Designing a minibinder against a Salmonella BRCT domain-containing protein

The target was a BRCT domain-containing protein from Salmonella enterica, with this sequence: MDNIDEAIGIIQRLTDEGRLTIATYEVPTAPTGSKFQGKGVLFTGIRDAQLETQIIAEGGEIKSGISSAVHILVCKDVNTSSGKAKKAREMGIEIIDVLELRRRLL

The starting binder had this sequence: GPPPDYLPSVRFIVGNKMMVVQLNQPLKKMSKKELLELKKDLDPKKLGDLLIRIFEEKEGVKISKKEKKKAMKQLEENFRDVIEEMDEVIKNQ

Every structure and outcome here was computed, and none rests on a binding measurement.

Variant 1. Q25→R, in a binder loop, left the score essentially level with the starting design. Neither glutamine nor arginine held a steady contact with the target, so the added charge apparently had no partner. The change was not kept.

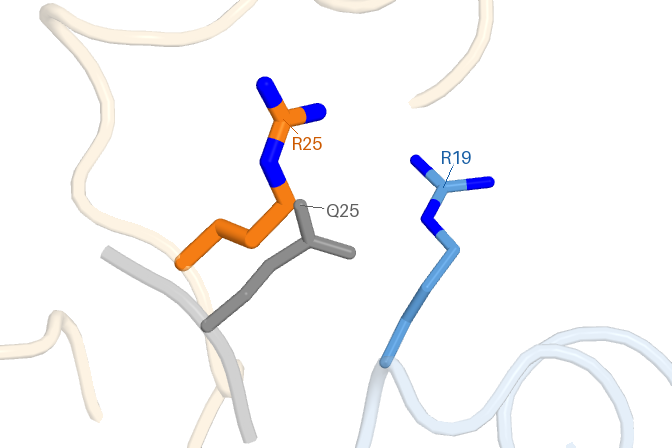
The Q25→R change near target R19, with the old side chain gray, the new one orange and target residues blue. In every panel, a dashed line is a polar contact in that particular model; the description keeps to bonds found in a majority of the models.

Variant 2. N16→V + R53→P was far inferior by the score and was dropped. Binder loop residue N16 had made a backbone hydrogen bond with target V27 and touched T29, while R53, in helix 2, had rested against target I4. The variant could not be placed on the target with confidence. Proline lacks the amide hydrogen that a helix needs and may have disrupted the fold, but the two changes were not separated.

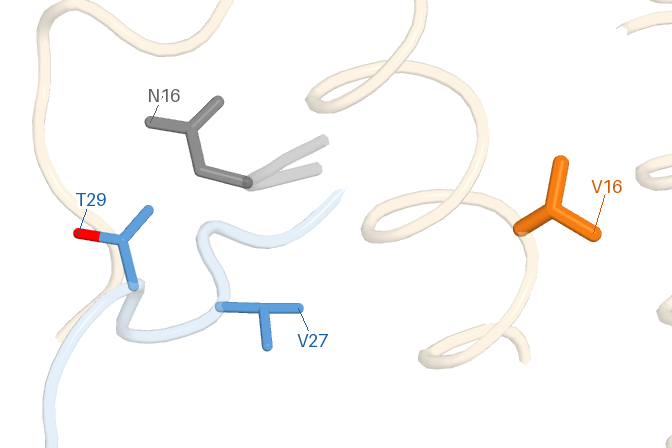
N16→V with target V27 and T29, the variant overlaid on the earlier design's pose.

Variant 3. With V21→G + E85→K, the binder was inferior by the score. V21, in strand 2, had packed against target L20 and I22, which glycine only grazed. In helix 3, E85 had formed a salt bridge with target K76, whereas lysine merely brushed target G45. Lost hydrophobic packing, a more flexible strand or the charge reversal could each have contributed. The starting design stayed in place.

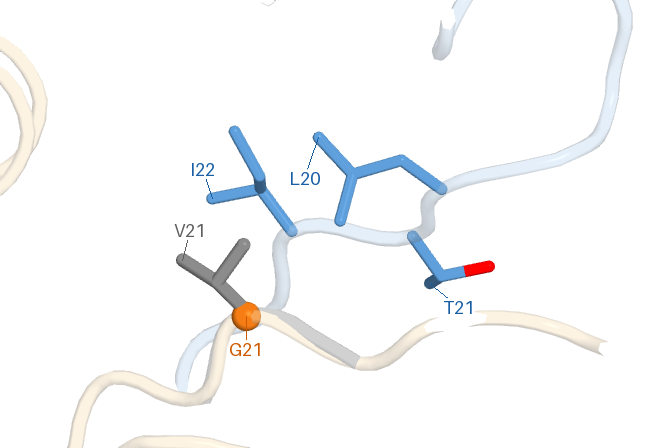
V21→G with target L20, T21 and I22.

Variant 4. L47→K + N78→D proved superior by the score and became the best design so far. In helix 2, leucine had packed against target A7, I10 and I11, while lysine found no steady contact. In helix 3, aspartate replaced the asparagine's hydrogen bond to target R47 with a salt bridge, and the backbone of binder S9 also gained a hydrogen bond to that arginine. Better pairing with the arginine is a plausible explanation, though neither change was tested alone.

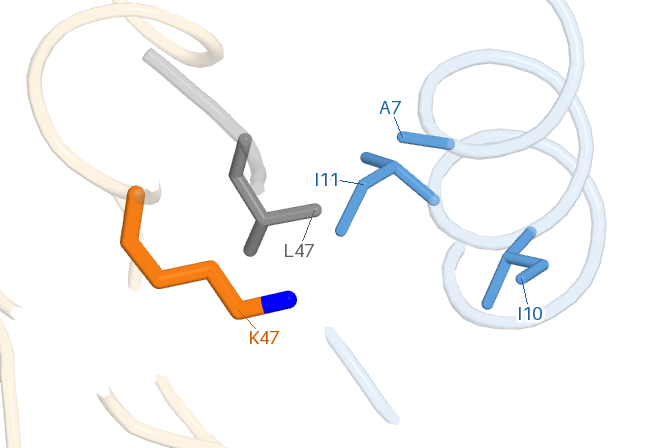
L47→K with target A7, I10 and I11.

Variant 5. R11→Y + V21→I came out inferior to the best design so far by the score. In strand 1, tyrosine hydrogen-bonded to target R47 and lay against E52, but could not replace the arginine's salt bridge with E52. Isoleucine reached target L20 as well as I22. Elsewhere, binder S9 and D81 lost their bonds to target R47, and binder L23 left target L20. Which change was responsible remained unclear, and neither was kept.

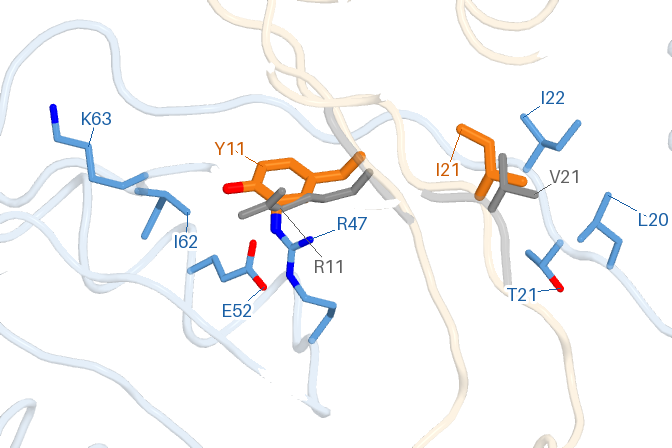
R11→Y + V21→I with target L20, I22, R47, E52 and neighboring residues.

Variant 6. E77→Q, in helix 3, was inferior by the score and was set aside. Glutamate had packed against target S64 and G65; glutamine touched S64 and K84, and binder S9 lost its backbone bond to target R47. Because the side chains are similar in size, the result suggested that negative charge was useful near target K84, even though E77 had no salt bridge in the best design so far.

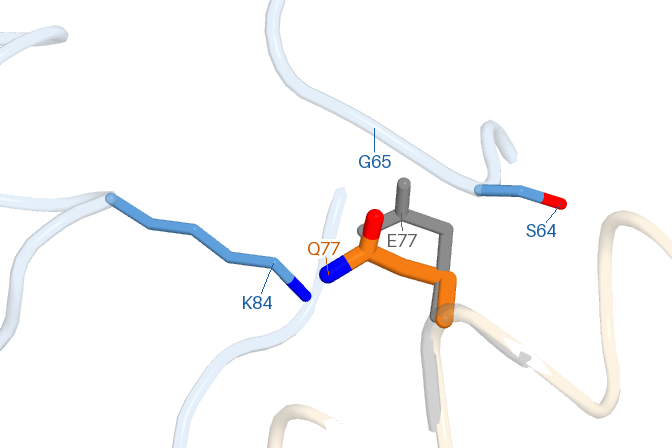
E77→Q with target S64, G65 and K84.

Variant 7. The pair Q74→Y + D78→M, both in helix 3, was far inferior by the score. Tyrosine packed against target S64, which glutamine had only skimmed. Methionine still lay against target R47 but could not form the aspartate's salt bridge, and the S9 backbone bond to that arginine also disappeared. Losing the acid seemed the likelier cause, although this pair alone could not establish it. Both changes were discarded.

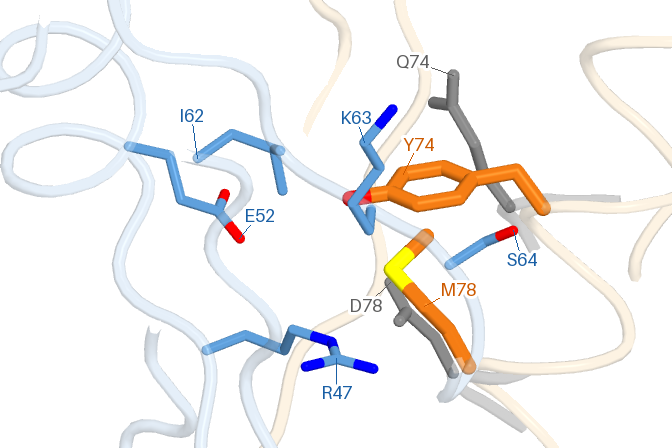
Q74→Y + D78→M with target R47, I62, S64 and nearby residues.

Variant 8. D78→E made no real difference to the score, so D78 stayed. The longer acid preserved the salt bridge with target R47 and added a hydrogen bond to target S64. Meanwhile, binder D81 and E85 lost their salt bridges to target R47 and K76, respectively. Charge appeared to matter more than length at this position.

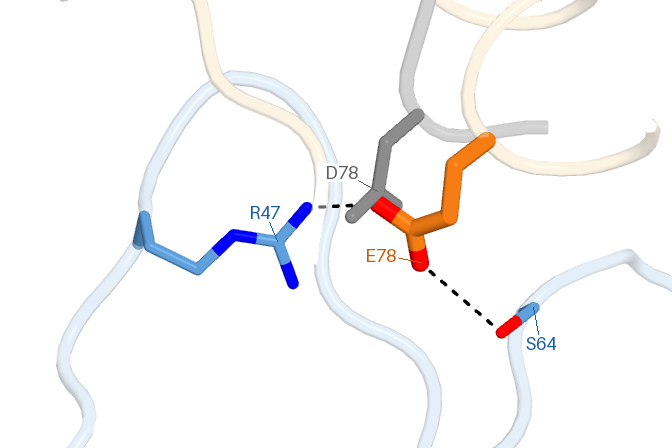
D78→E with target R47 and S64.

Variant 9. Y6→Q + R11→N was on a par with the best design so far by the score and was not adopted. In the binder's opening loop, glutamine packed against target I46 and K76 just as tyrosine had. Asparagine traded the arginine's salt bridge with target E52 for hydrogen bonds to E52 and R47. In this combination, neither the ring at position 6 nor the charge at position 11 seemed essential.

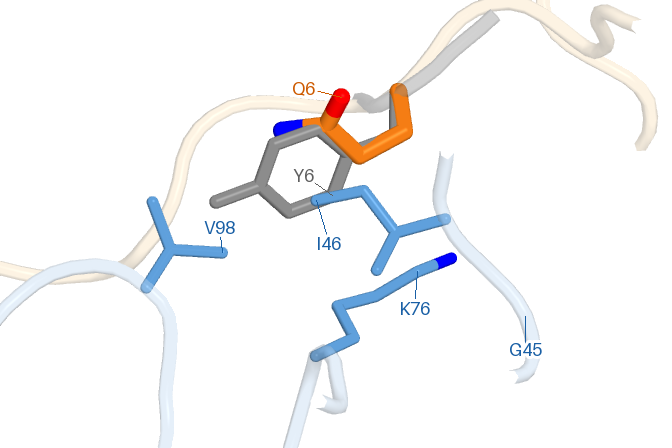
Y6→Q with target G45, I46, K76 and V98.

Variant 10. By the score, E57→H + E85→I was inferior, and it was not kept. In helix 2, histidine settled against target I8, which glutamate had scarcely reached. Isoleucine gave up the E85 salt bridge with target K76 and made no steady contact in return. That loss may have contributed, but the same bridge had vanished in variant 8 without an overall penalty.

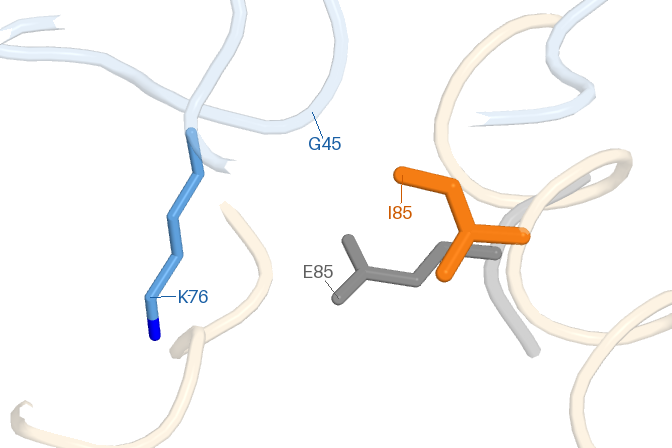
E85→I with target G45 and K76.

Variant 11. Q74→M was superior by the score and was carried forward in the new best design so far. Glutamine had hardly touched target S64, whereas methionine packed against it. A flexible, nonpolar side chain probably fitted this target loop more closely, with no amide group to draw out of water. This single change could take the credit itself.

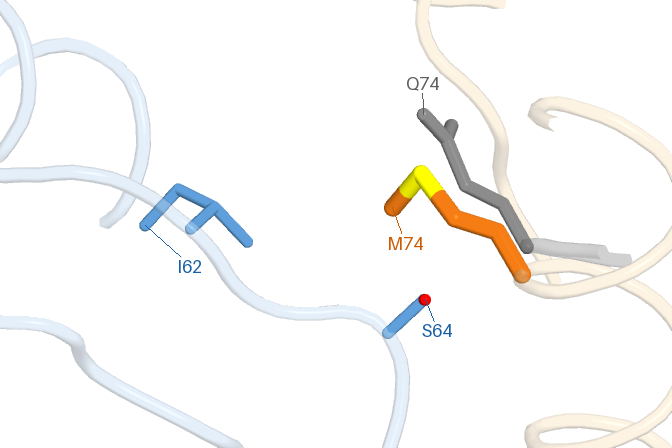
Q74→M with target I62 and S64.

Variant 12. N16→Y gave a design that was inferior by the score, so N16 stayed. Tyrosine retained the backbone hydrogen bond with target V27 and added packing against E26, but binder D81 lost its hydrogen bonds to target T44 and G45. The local contacts did not explain the result. Asparagine readily adopts turn conformations and may have suited this binder loop better than tyrosine or the earlier valine.

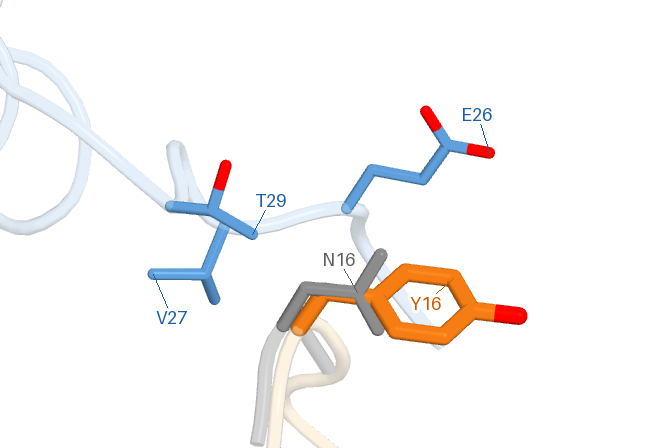
N16→Y with target E26, V27 and T29.

Variant 13. With L50→E + E77→D, the design was superior by the score, and both changes joined the best design so far. In helix 2, glutamate packed against target I11, where leucine had touched A7; binder L51 also gained I11, and D41 gained target I10. E77 had by now formed a salt bridge with target K84, and the shorter aspartate kept it, along with contact to S64. Helix 2 may have seated better, but the benefit could not be assigned to either change.

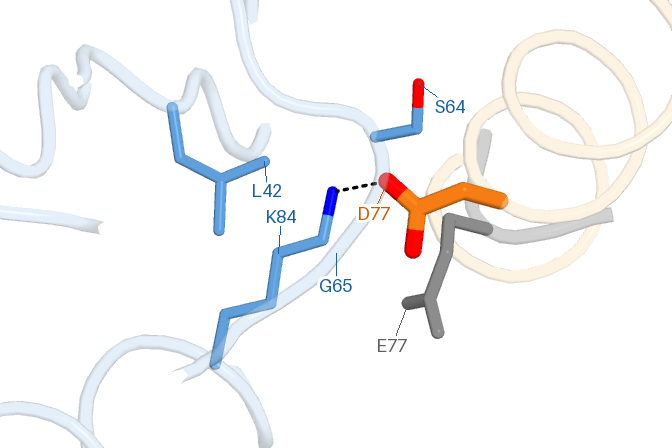
E77→D with target L42, S64, G65 and K84.

Variant 14. S9→M + E85→Y ranked as inferior by the score and was dropped. In strand 1, packing against target R47 replaced the serine's backbone hydrogen bond to it. Binder R11 came close to that arginine's like charge, and binder D81 lost its hydrogen bond to target T44. Tyrosine made no steady contact, though E85 had itself only brushed target G45 and K76. A disturbed polar network around the arginine was one possible cause.

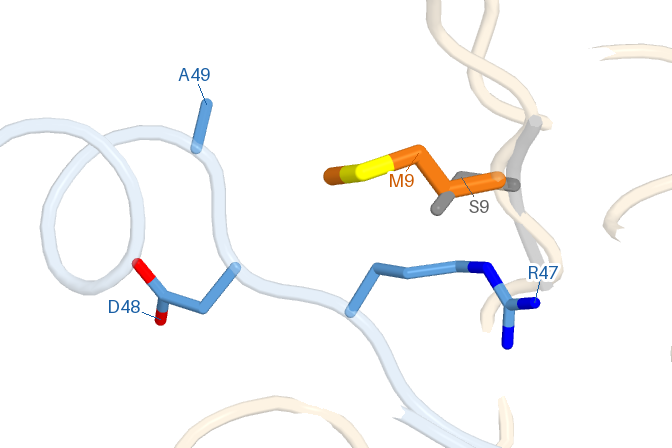
S9→M with target R47, D48 and A49.

Variant 15. The score hardly moved with V20→H, in strand 2, and valine was retained. Histidine kept the backbone hydrogen bond with target A23 and the packing against Y25, and added a hydrogen bond to the backbone of target R47. The new bond may only have repaid the cost of taking a polar ring out of water.

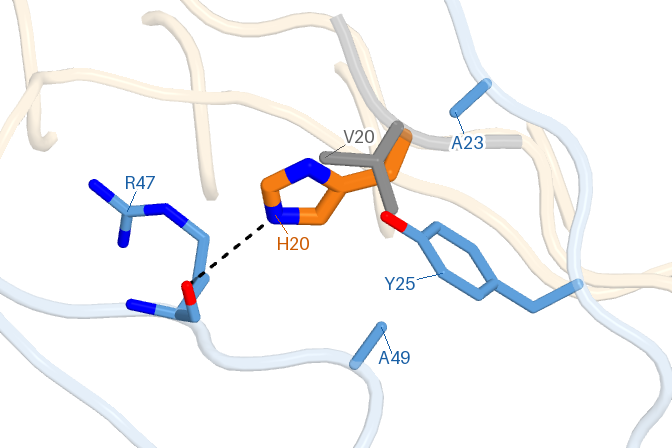
V20→H with target A23, Y25, R47 and A49.

Variant 16. K47→R was about even with the best design so far by the score. The binder's lysine now packed against target I10, and arginine reached both I10 and I11. Binder D41 also gained a salt bridge with target R13. These additions brought no clear predicted benefit, suggesting that either long basic side chain served. Lysine stayed.

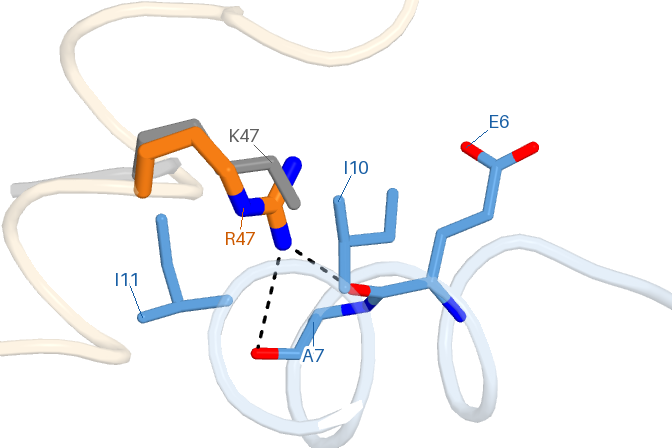
Binder K47→R with target E6, A7, I10 and I11.

Variant 17. E57→L left the score practically unchanged and was not carried forward. Neither side chain held a steady contact with the target, so this helix 2 position probably lay outside the useful interface.

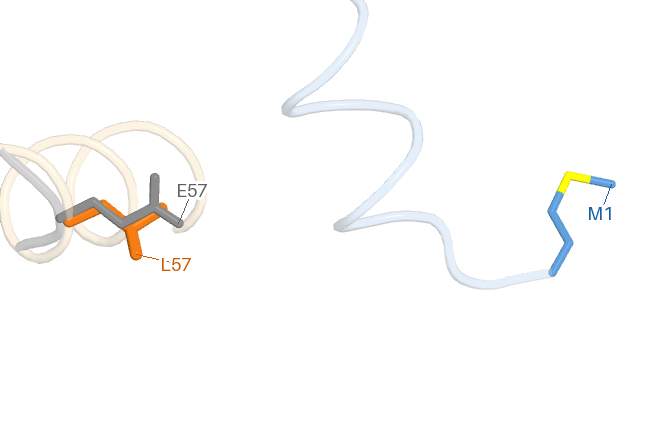
E57→L near target M1.

Variant 18. M74→Y was comparable by the score, and methionine remained. In the best design so far, M74 packed against target I62; tyrosine touched I62 and S64 and hydrogen-bonded to the I62 backbone. The site evidently accepted either large side chain. This pointed further to D78→M as the problem in variant 7, although the surrounding design had since changed.

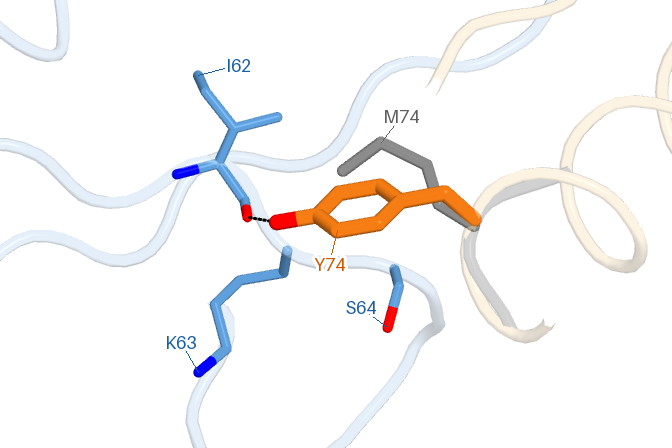
M74→Y with target I62, K63 and S64.

Variant 19. N24→D + D77→R was far inferior by the score and was not kept. In the loop after strand 2, aspartate retained the backbone bond with target R19 but lost the hydrogen bonds to G18 and T21 and the packing against L20. Unlike asparagine, its side chain cannot donate a hydrogen bond. Arginine bonded to the target S64 backbone but replaced the salt bridge with target K84 by a close pair of positive charges. Either change could have been costly.

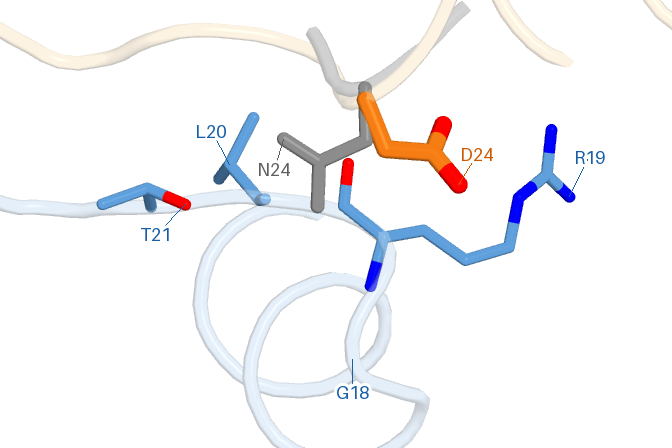
N24→D with target G18, R19, L20 and T21.

The best design overall was variant 13, which combined L47→K + L50→E + Q74→M + E77→D + N78→D. It was far superior to the start by the score, and its interface was predicted with confidence.

Its sequence was: GPPPDYLPSVRFIVGNKMMVVQLNQPLKKMSKKELLELKKDLDPKKKGDELIRIFEEKEGVKISKKEKKKAMKMLEDDFRDVIEEMDEVIKNQ

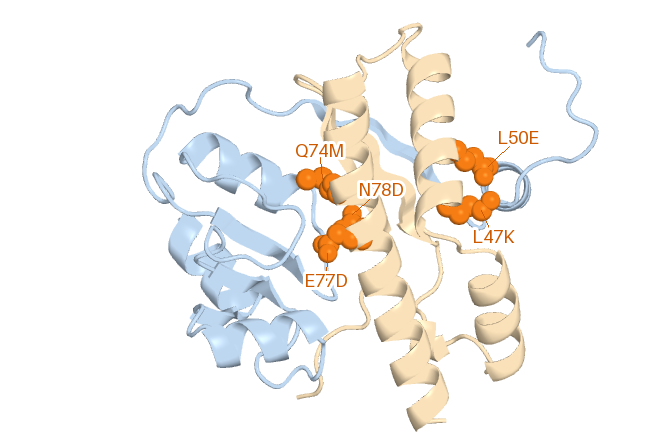
The whole final complex, with the target pale blue, the binder pale orange and side chains that differ from the start as orange spheres.

The predictions favor a binder whose residues 16 to 24 pair, backbone to backbone, with target R19 to V27. Nonpolar M18, M19, V21 and L23 cover target L20, I22, V27 and A49, while binder position 20 accepts valine or histidine against target Y25. Asparagine is the best-supported choice at both ends of this stretch. Binder helix 2 adds packing against target I10 and I11, and tolerates long charged side chains at positions 47 and 50.

On helix 3, the predictions favor acids facing the target's positive charges: D77 at K84, aspartate or glutamate in position 78 at R47, and D81 bridging both while hydrogen-bonding to target T44 and G45. Binder position 74 suits methionine or tyrosine against target I62 and S64. Binder positions 25 and 57 offered little to gain.

The predictions argue against removing the charge at binder position 77 or placing tyrosine at 16. On the weaker evidence of paired changes, they also disfavor a nonpolar residue at 78, arginine at 77, aspartate at 24, glycine at 21, proline in helix 2, and replacing S9 or E85.